# Nanobody changes at a helical site on a calcineurin-like phosphoesterase

A proline at the head of a helix was the landmark of this site, with side chains from the nanobody's CDR1 and CDR2 gathered around its ring. The target was a calcineurin-like phosphoesterase domain-containing protein from Dothideomycetes incertae sedis.

Target sequence: MCLLGDIGLAKDEGLFIFLEKLLAGTPNLKIFYVMGNHEPYQISIQDTQSGFSAFEKSMTHQYDHRFILLDRKRFDSNETITVLGCTLWTSIMPSEILTVSSRLTDWNEIRGIKGWSVDDHLNAHKEDLTWLNQEVQKTNQTEPDRQIAILTYHSLATDPTANNSAHTGNDVKLGFVTDLSSQSCWTNPQVKLWAFGHNHYSCSYRDEANGKLVVSN

Starting nanobody: QVQLQESGGGLVQAGGSLRLSCAKSGRTFSNIVWGWFRQAPGKEREFVAAIYGKEGITNYADSVKGRFTILRDKGMNTAYLQMNSLEPEDTAVYYCAALPSDKGDPRYELFWGQGTQVTVSS

Predicted starting complex, target first:
Amino acid sequence: MCLLGDIGLAKDEGLFIFLEKLLAGTPNLKIFYVMGNHEPYQISIQDTQSGFSAFEKSMTHQYDHRFILLDRKRFDSNETITVLGCTLWTSIMPSEILTVSSRLTDWNEIRGIKGWSVDDHLNAHKEDLTWLNQEVQKTNQTEPDRQIAILTYHSLATDPTANNSAHTGNDVKLGFVTDLSSQSCWTNPQVKLWAFGHNHYSCSYRDEANGKLVVSN
Amino acid sequence: QVQLQESGGGLVQAGGSLRLSCAKSGRTFSNIVWGWFRQAPGKEREFVAAIYGKEGITNYADSVKGRFTILRDKGMNTAYLQMNSLEPEDTAVYYCAALPSDKGDPRYELFWGQGTQVTVSS
Repeated sequence: MCLLGDIGLAKDEGLFIFLEKLLAGTPNLKIFYVMGNHEPYQISIQDTQSGFSAFEKSMTHQYDHRFILLDRKRFDSNETITVLGCTLWTSIMPSEILTVSSRLTDWNEIRGIKGWSVDDHLNAHKEDLTWLNQEVQKTNQTEPDRQIAILTYHSLATDPTANNSAHTGNDVKLGFVTDLSSQSCWTNPQVKLWAFGHNHYSCSYRDEANGKLVVSN
Repeated sequence: QVQLQESGGGLVQAGGSLRLSCAKSGRTFSNIVWGWFRQAPGKEREFVAAIYGKEGITNYADSVKGRFTILRDKGMNTAYLQMNSLEPEDTAVYYCAALPSDKGDPRYELFWGQGTQVTVSS
């Protein structure tokens, strides 16, 4: 079972009680959990990471490692399949920062993530993407026969519902914002599946150019 | 508290140029996302240009690319919009927007200016 963010708030003990009940009530169930942008709401990123890490350690002993937190983490399901997971966050253009009201909530001190700035968001995306690319490159160089599944909360840098004609313009984009189409985590043929959490729609399709399965839940 | 004031609007002939300024008063911030928006009569407010980050990452609406340039000062107190090759379709009220993004005091609130009129005559 893949829980790809926005399941509940990390400040709410009810979330962890629910997760434990799933493990206790379903023998042999393995849960892969990716934190979304709502899990840290009304607390800090650091407190959220600590809470989930403590829960994972507690569940590893009692439930035979059946709860797996994917916060820049590699998990080898078997000799042939590697799972990589992180929140990913978003590559955000300046216009999106100013116009997307749901992103403004994340930066709200009361309702959103405590102590979380626009710069922290953009840096979190950069760090997650860098880690993801590095792990895929290492696997390609040292373990070329492995198949990779990527689990994230946020989708690819280009919104799957976005009109692709707007991205063929003549303008040069500089610096911080990168197109995922050139990233090794997308282009590497060992990456067979990319699943992401998204509250707005469900999709399942195979990319014709590279054959990868893309799944949203 | 934080207030934005636009200036530099006015009447200009088609093909002309204007430079808009947006002055921020109040608290100093180490980083701001600056934007320019415009609203023509009977139309919704639309995005024009934005700039953020230490490297000065920019993006523009397609209708203004190559003609308009967004700039800012190092002190994060003033943003500019250099508008060249103006067309009658650029006639609108132009608004400055700012989102401060300082770490440690994250009262992240989007601030708007009062607007400045730009009129381009044919």

However plausible, the structures and binding effects described here were all computed rather than measured. Numbering is sequential along each chain, not by an antibody scheme.

At the outset, the binder's Val33, Ala50, Tyr52 and Ile57 surrounded that proline, target Pro94, while framework residues Phe37 and Phe47 lay along the same helix. CDR3 reached toward target Trp107 and an acidic stretch holding Asp119 and Asp120. Each round made one change to the template, meaning the best design so far.

## Round 1: Y52S

Tyr52 in CDR2, which rested against target Pro94 and Leu122, became serine. The predicted verdict on Y52S was that binding held steady, and the template was kept. Serine only grazed Pro94, but binder Ala50 now met target Ser95 and binder Lys54 met target Asp119, perhaps offsetting the lost ring.

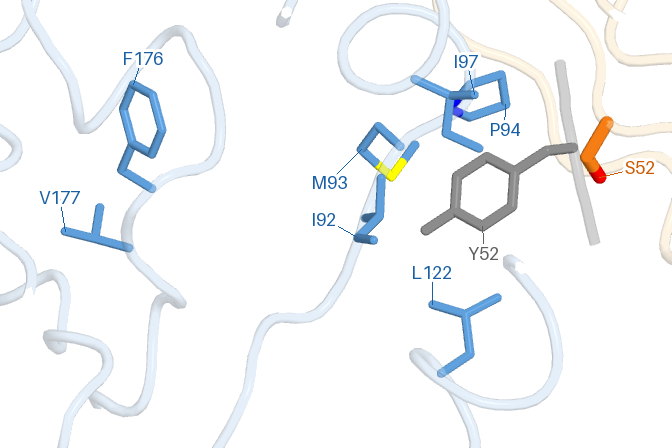
Y52S is shown with the old side chain gray, the new one orange, and target residues, including Pro94 and Leu122, blue. Throughout, dashed lines are the polar contacts of just the one model drawn; the discussion ignores those that don't recur across predictions.

## Round 2: Y108T

Threonine replaced Tyr108 in CDR3, which lay against target Trp107 and Ser117. The substitution reduced predicted affinity and was dropped. The variant could not be placed reliably on the target, so I can only infer that a short, branched side chain failed to cover the surface the ring had spanned.

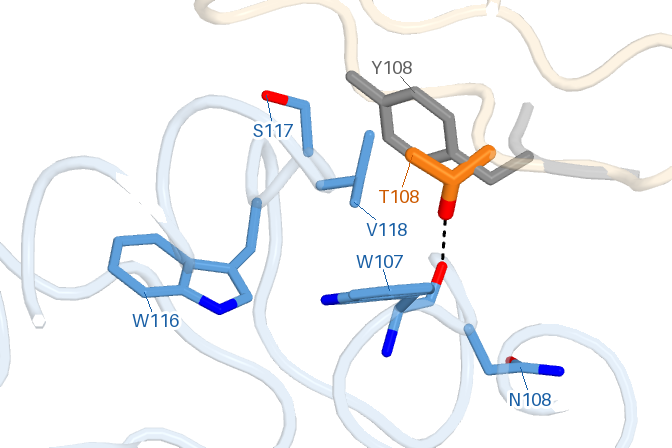
Y108T is shown near target Trp107, Trp116 and Ser117.

## Round 3: P106T

Pro106 in CDR3, in contact with target Glu109, was changed to threonine. The variant was expected to bind less avidly than the template, so proline stayed. No convincing binding mode emerged. Proline restricts the backbone, and threonine, with its own conformational preferences, may have suited this loop poorly.

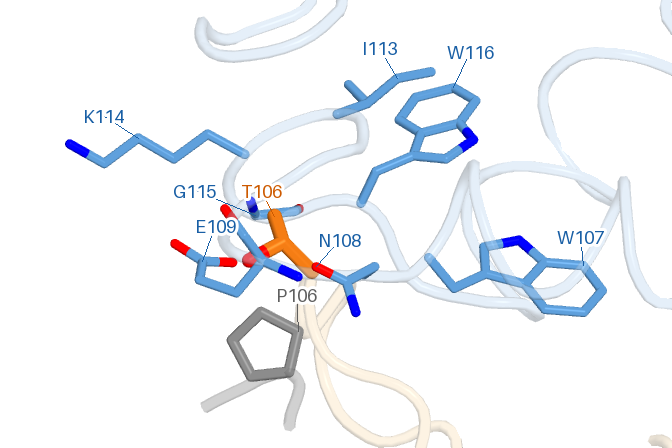
P106T is laid onto the earlier design's pose, near target Trp107, Asn108 and Glu109.

## Round 4: V33I

Val33 in CDR1, nestled among target Pro94, Ile97 and Leu98, became isoleucine. V33I was predicted to be a poorer binder than the template and was set aside. Its placement was uncertain, but the hydrophobic niche may have had no room for an extra carbon.

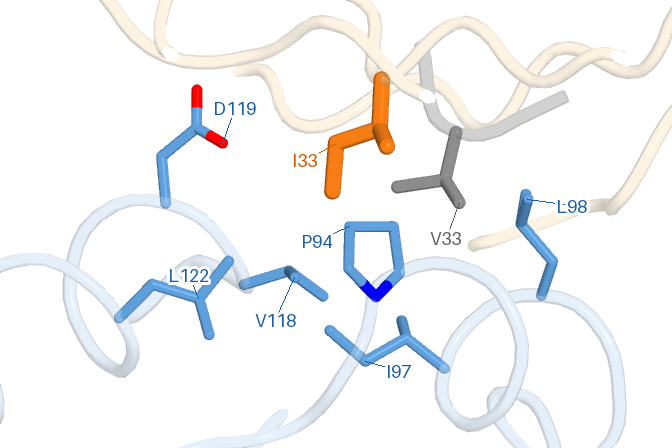
V33I is shown beside target Pro94, Ile97 and Leu98.

## Round 5: Y52H

Binder Tyr52, still against target Pro94 and Leu122, was this time changed to histidine. When Y52H was introduced, modelled binding improved, and the variant became the template.

His52 hydrogen-bonded to the backbone of target Ile92 and lay against Met93, Pro94 and Ile97. Salt bridges also appeared from binder Lys54 to target Asp119 and from binder Glu55 to target Lys126. The compact imidazole probably combined packing that serine could not supply with a polar contact that tyrosine had not made.

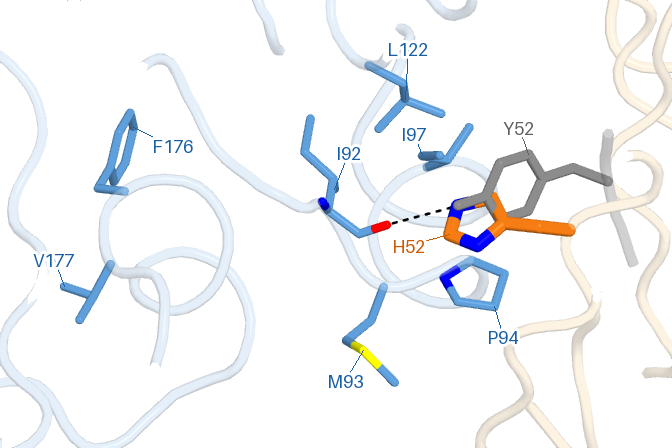
Y52H is shown with target Ile92, Met93, Pro94 and Ile97.

## Round 6: K103P

Proline replaced Lys103 in CDR3. The lysine had originally formed a salt bridge with target Asp120, but in this template it only brushed Ser117, Asp119 and Asp120. The computed verdict was an impaired binder, and lysine was retained. Pro103 made no lasting contact, and the nanobody sat differently on the target. With so little direct contact to lose, I suspect that proline distorted the loop.

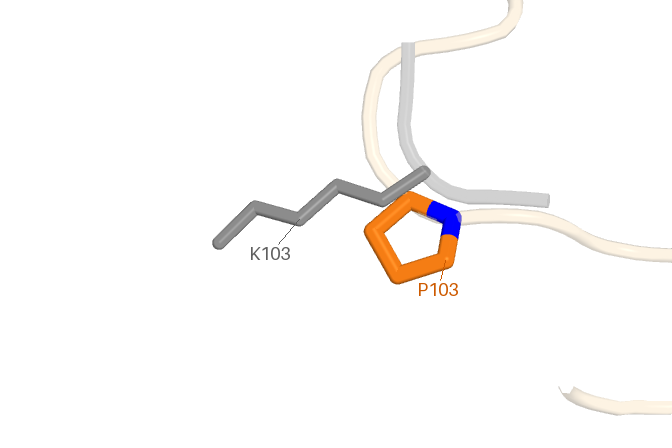
K103P is shown with the old binder laid onto the new pose and no target residue close enough to draw.

## Round 7: G53Y

Gly53 in CDR2, which had no consistent contact with the target, became tyrosine. Predicted binding improved with G53Y, and the change was carried forward.

Tyr53 had no consistent contact either. Elsewhere, binder Ser30 and Asn31 gained hydrogen bonds to target Asp119, with Asn31 also packing against it, while the bridge from binder Glu55 to target Lys126 disappeared. The benefit was presumably indirect, perhaps because replacing a flexible glycine adjusted CDR2 and the neighboring CDR1.

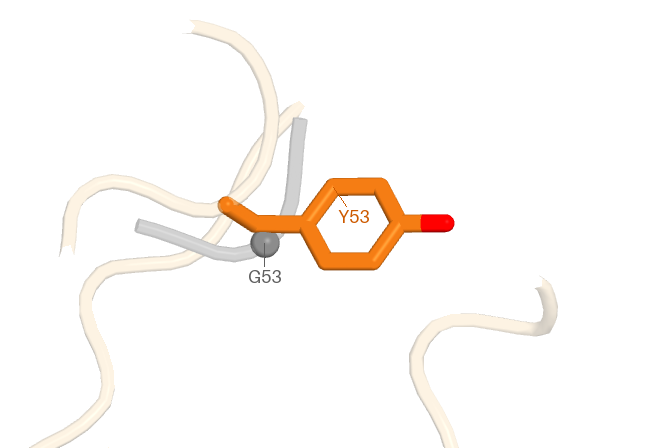
G53Y is shown with no target residue near enough to include.

## Round 8: D105L

Asp105 in CDR3, which skimmed target Gly115, Ser117 and Asp120, was changed to leucine. The substitution sharply reduced predicted affinity and was not kept. No dependable pose was found. The aspartate's faint contacts did not explain so large a loss, though it may have supported the loop's shape in this template.

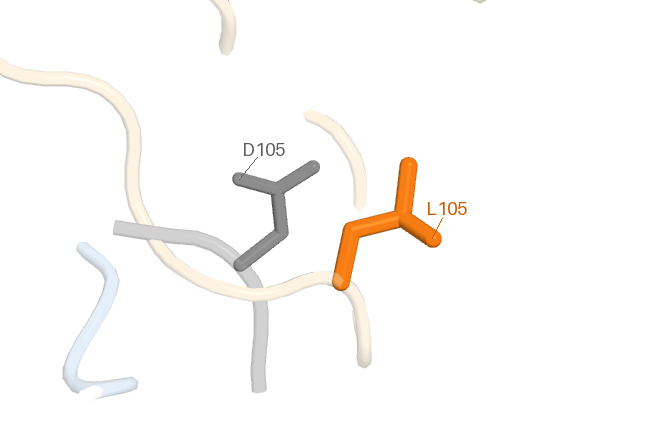
D105L is shown with no target residue within drawing distance.

## Round 9: G104E

Glutamate replaced binder Gly104, whose backbone hydrogen-bonded to target Asp120. The variant was expected to bind far less avidly than the template, and glycine stayed. The complex had no trustworthy arrangement. Plausibly the new carboxylate was repelled by Asp120, or the turn needed backbone angles that glycine adopts most easily.

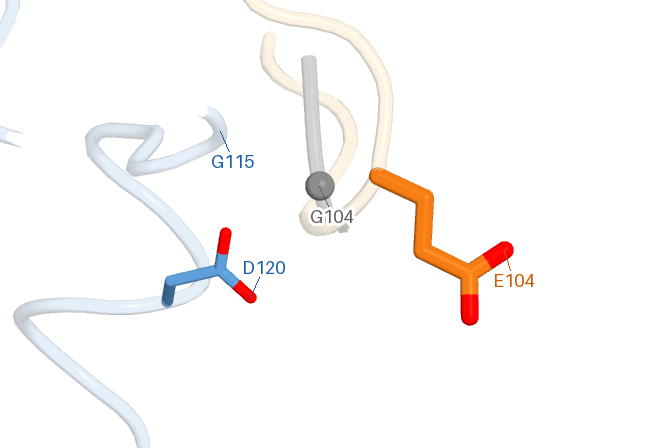
G104E is laid onto the earlier design's pose, beside target Gly115 and Asp120.

## Round 10: S101G

The binder's Ser101, which hydrogen-bonded to the backbone of target Asp119, became glycine. S101G was predicted to be a much poorer binder and was discarded. It could not be positioned with confidence. Removing the hydroxyl probably cost CDR3 an anchor while also loosening its backbone.

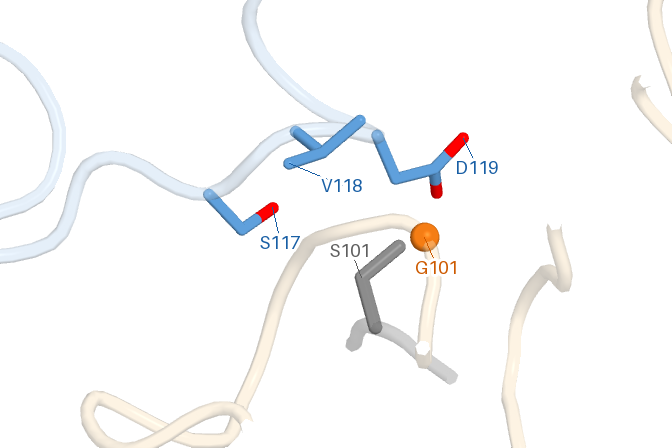
S101G is laid onto the earlier design's pose, beside target Ser117, Val118 and Asp119.

## Round 11: N59D

Asn59 in CDR2 became aspartate. The asparagine lay against target Met93, Pro94 and Ser95, hydrogen-bonding to both the backbone and the side chain of Ser95. With N59D introduced, modelled binding improved, giving a new template.

Asp59 kept the same contacts, but the nanobody shifted. Binder His52 left target Ile92 and Pro94 to hydrogen-bond with Asp119, which lost its bond to binder Ser30. Binder Ile57 settled against target Pro94, and binder Ser101 against target Val118. A carboxylate generally suits the exposed backbone amides at the start of a helix, which may explain the gain, although the shift could also have contributed.

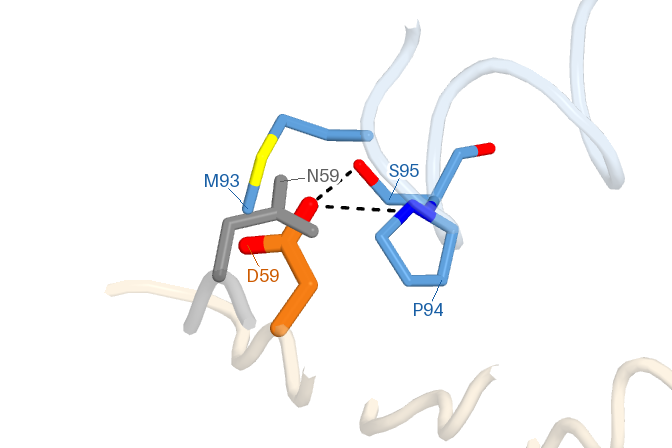
N59D is shown against target Met93, Pro94 and Ser95.

## Round 12: D105L

Leucine was tried at binder Asp105 in the shifted template, where the aspartate lightly touched target Trp107, Asn108 and Glu109. The computed verdict was an equivalent binder, and the template stood.

Leu105 leaned on Trp107 and made backbone-to-backbone hydrogen bonds with Trp107 and Glu109. The contrast with round 8 suggested that the cost of this change depended on where the loop lay, with the new contacts perhaps compensating here for the lost aspartate.

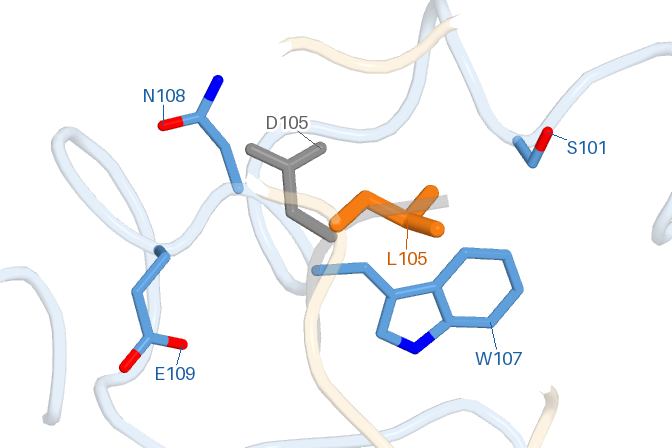
D105L is shown with target Ser101, Trp107, Asn108 and Glu109.

## Round 13: S101Q

Glutamine replaced the binder's Ser101, which by now rested on target Val118, hydrogen-bonded to Asp119, and paired its backbone with those of both residues. Predicted binding worsened greatly with S101Q, so serine was retained.

Gln101 touched Asp119 without any of those hydrogen bonds, and binder Asp59 lost its bond to the backbone of target Ser95. Binder Leu99 gained contact with target Ile97, and binder Glu55 no longer crowded the like-charged Asp119, but this evidently did not compensate. Taken with S101G, the result suggested that the position needed both small size and a hydroxyl.

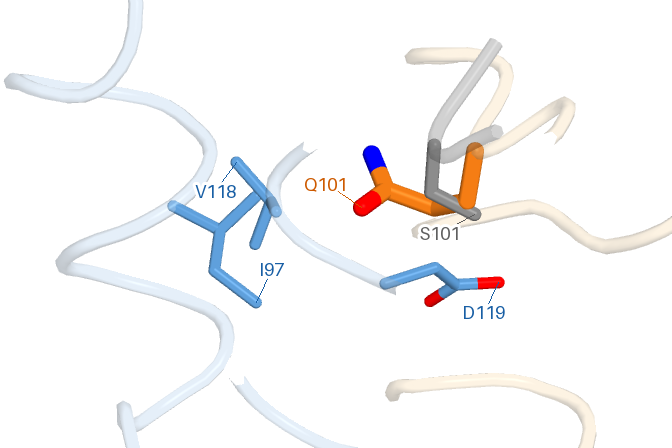
S101Q is shown with target Ile97, Val118 and Asp119.

## Round 14: R107Y

Arg107 in CDR3 became tyrosine. The arginine lay against target Ser102 and Asn108, close to the positive charge of target Arg111. The substitution was neutral for predicted affinity and was not adopted. Tyr107 only grazed target Ile110, so lost packing and relieved repulsion may have cancelled.

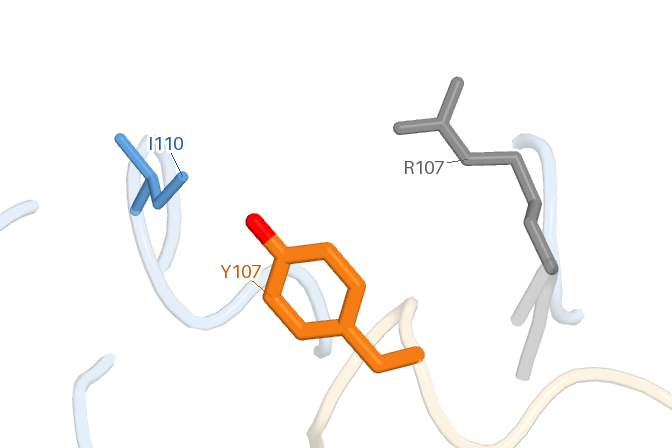
R107Y is shown near target Ile110, with the old binder laid onto the new pose.

## Round 15: R107N

The same binder arginine, beside target Ser102, Asn108 and Arg111, was changed to asparagine. The variant was expected to bind about as well as the template, which remained in place. Asn107 made no persistent contact, supporting the idea that this side chain contributed little on balance.

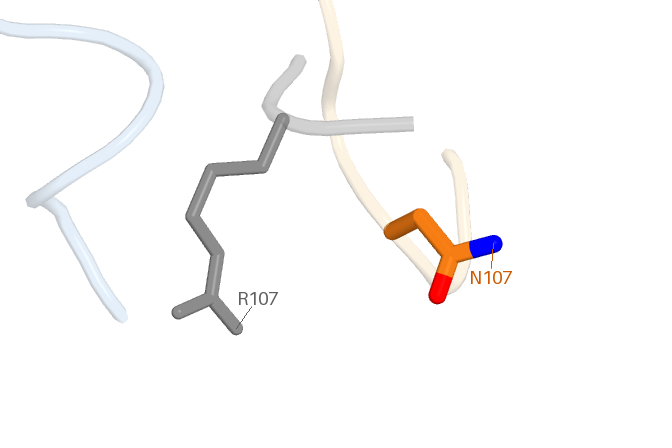
R107N is shown with the old binder laid onto the new pose and no target residue near enough to draw.

## Round 16: P106M

Methionine replaced binder Pro106, which now sat against the target's Ser101 and Trp107. P106M was predicted to be on par with the template, and proline stayed. Met106 made only glancing contact with Trp107, so the contacts did not explain the tolerance. An unbranched residue may have fitted the loop better than threonine had, but the template also differed from that of round 3.

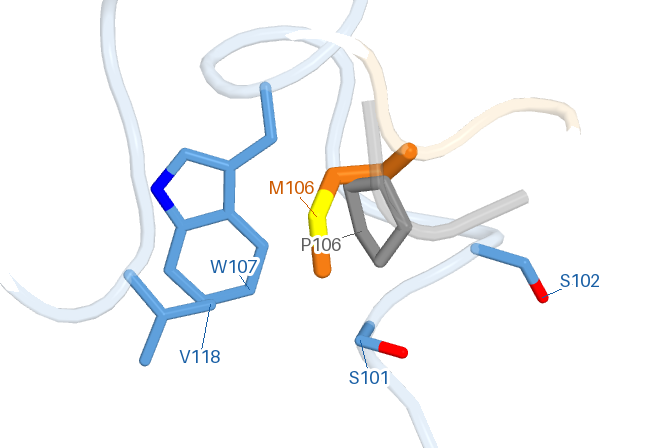
P106M is shown with target Ser101, Ser102, Trp107 and Val118.

## Round 17: D59A

Binder Asp59, which touched target Met93, Pro94 and Ser95 and hydrogen-bonded to Ser95, became alanine. When D59A was introduced, modelled binding weakened, and aspartate was kept.

Ala59 touched only Pro94, and the contact changes of round 11 were reversed, with binder His52 returning to target Ile92 and Pro94. This suggested that the carboxylate both gripped the start of the helix and helped set the nanobody's position.

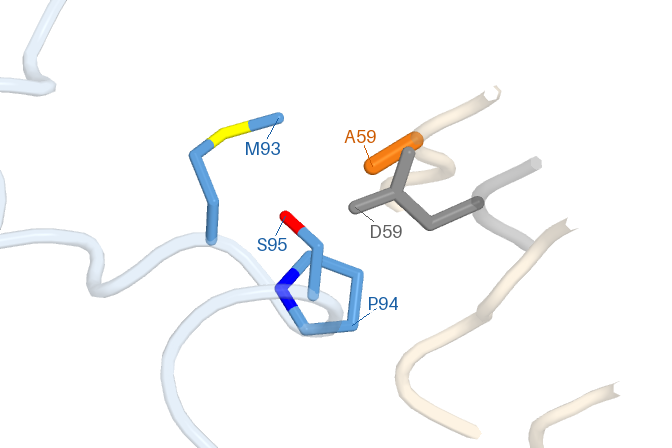
D59A is shown beside target Met93, Pro94 and Ser95.

## Y52H+G53Y+N59D

The best design carried Y52H+G53Y+N59D. It was predicted to bind far better than the starting nanobody, although confidence in its modelled interface was only moderate.

Final sequence: QVQLQESGGGLVQAGGSLRLSCAKSGRTFSNIVWGWFRQAPGKEREFVAAIHYKEGITDYADSVKGRFTILRDKGMNTAYLQMNSLEPEDTAVYYCAALPSDKGDPRYELFWGQGTQVTVSS

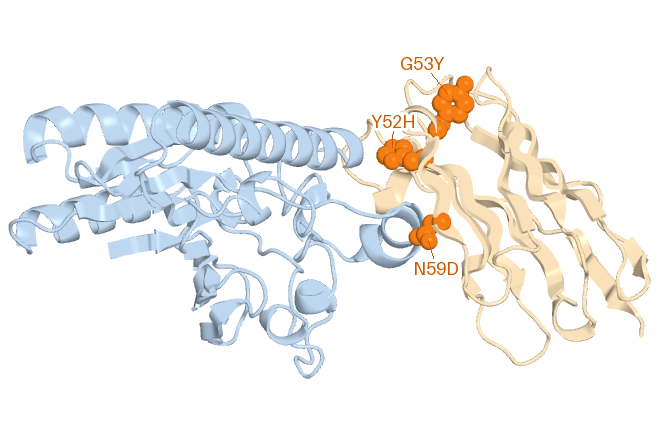
The whole final complex is shown with the target pale blue, the binder pale orange, and the side chains of Y52H+G53Y+N59D as orange spheres.

The predictions favored a binder that held both the helix beginning at target Pro94 and the segment around target Val118 and Asp119. Along the helix, binder Val33, Phe37, Phe47, Ala50 and Ile57 supplied hydrophobic cover. Of these only Val33 was varied, and valine was preferred to isoleucine. Binder position 59 favored a short hydrogen-bond acceptor for target Ser95, with aspartate ahead of both asparagine and alanine.

Facing target Asp119, the predictions favored serine at binder position 101 and a compact polar ring, histidine, at 52. Tyrosine was preferred to glycine at 53, apparently for indirect reasons.

They argued against removing or enlarging the side chain of binder Ser101, and against proline at 103, glutamate at 104, or threonine at 106 or 108. Binder position 107 was permissive, whereas leucine at 105 was tolerated in one template and very costly in another, so a change in CDR3 was best judged against the particular design that carried it.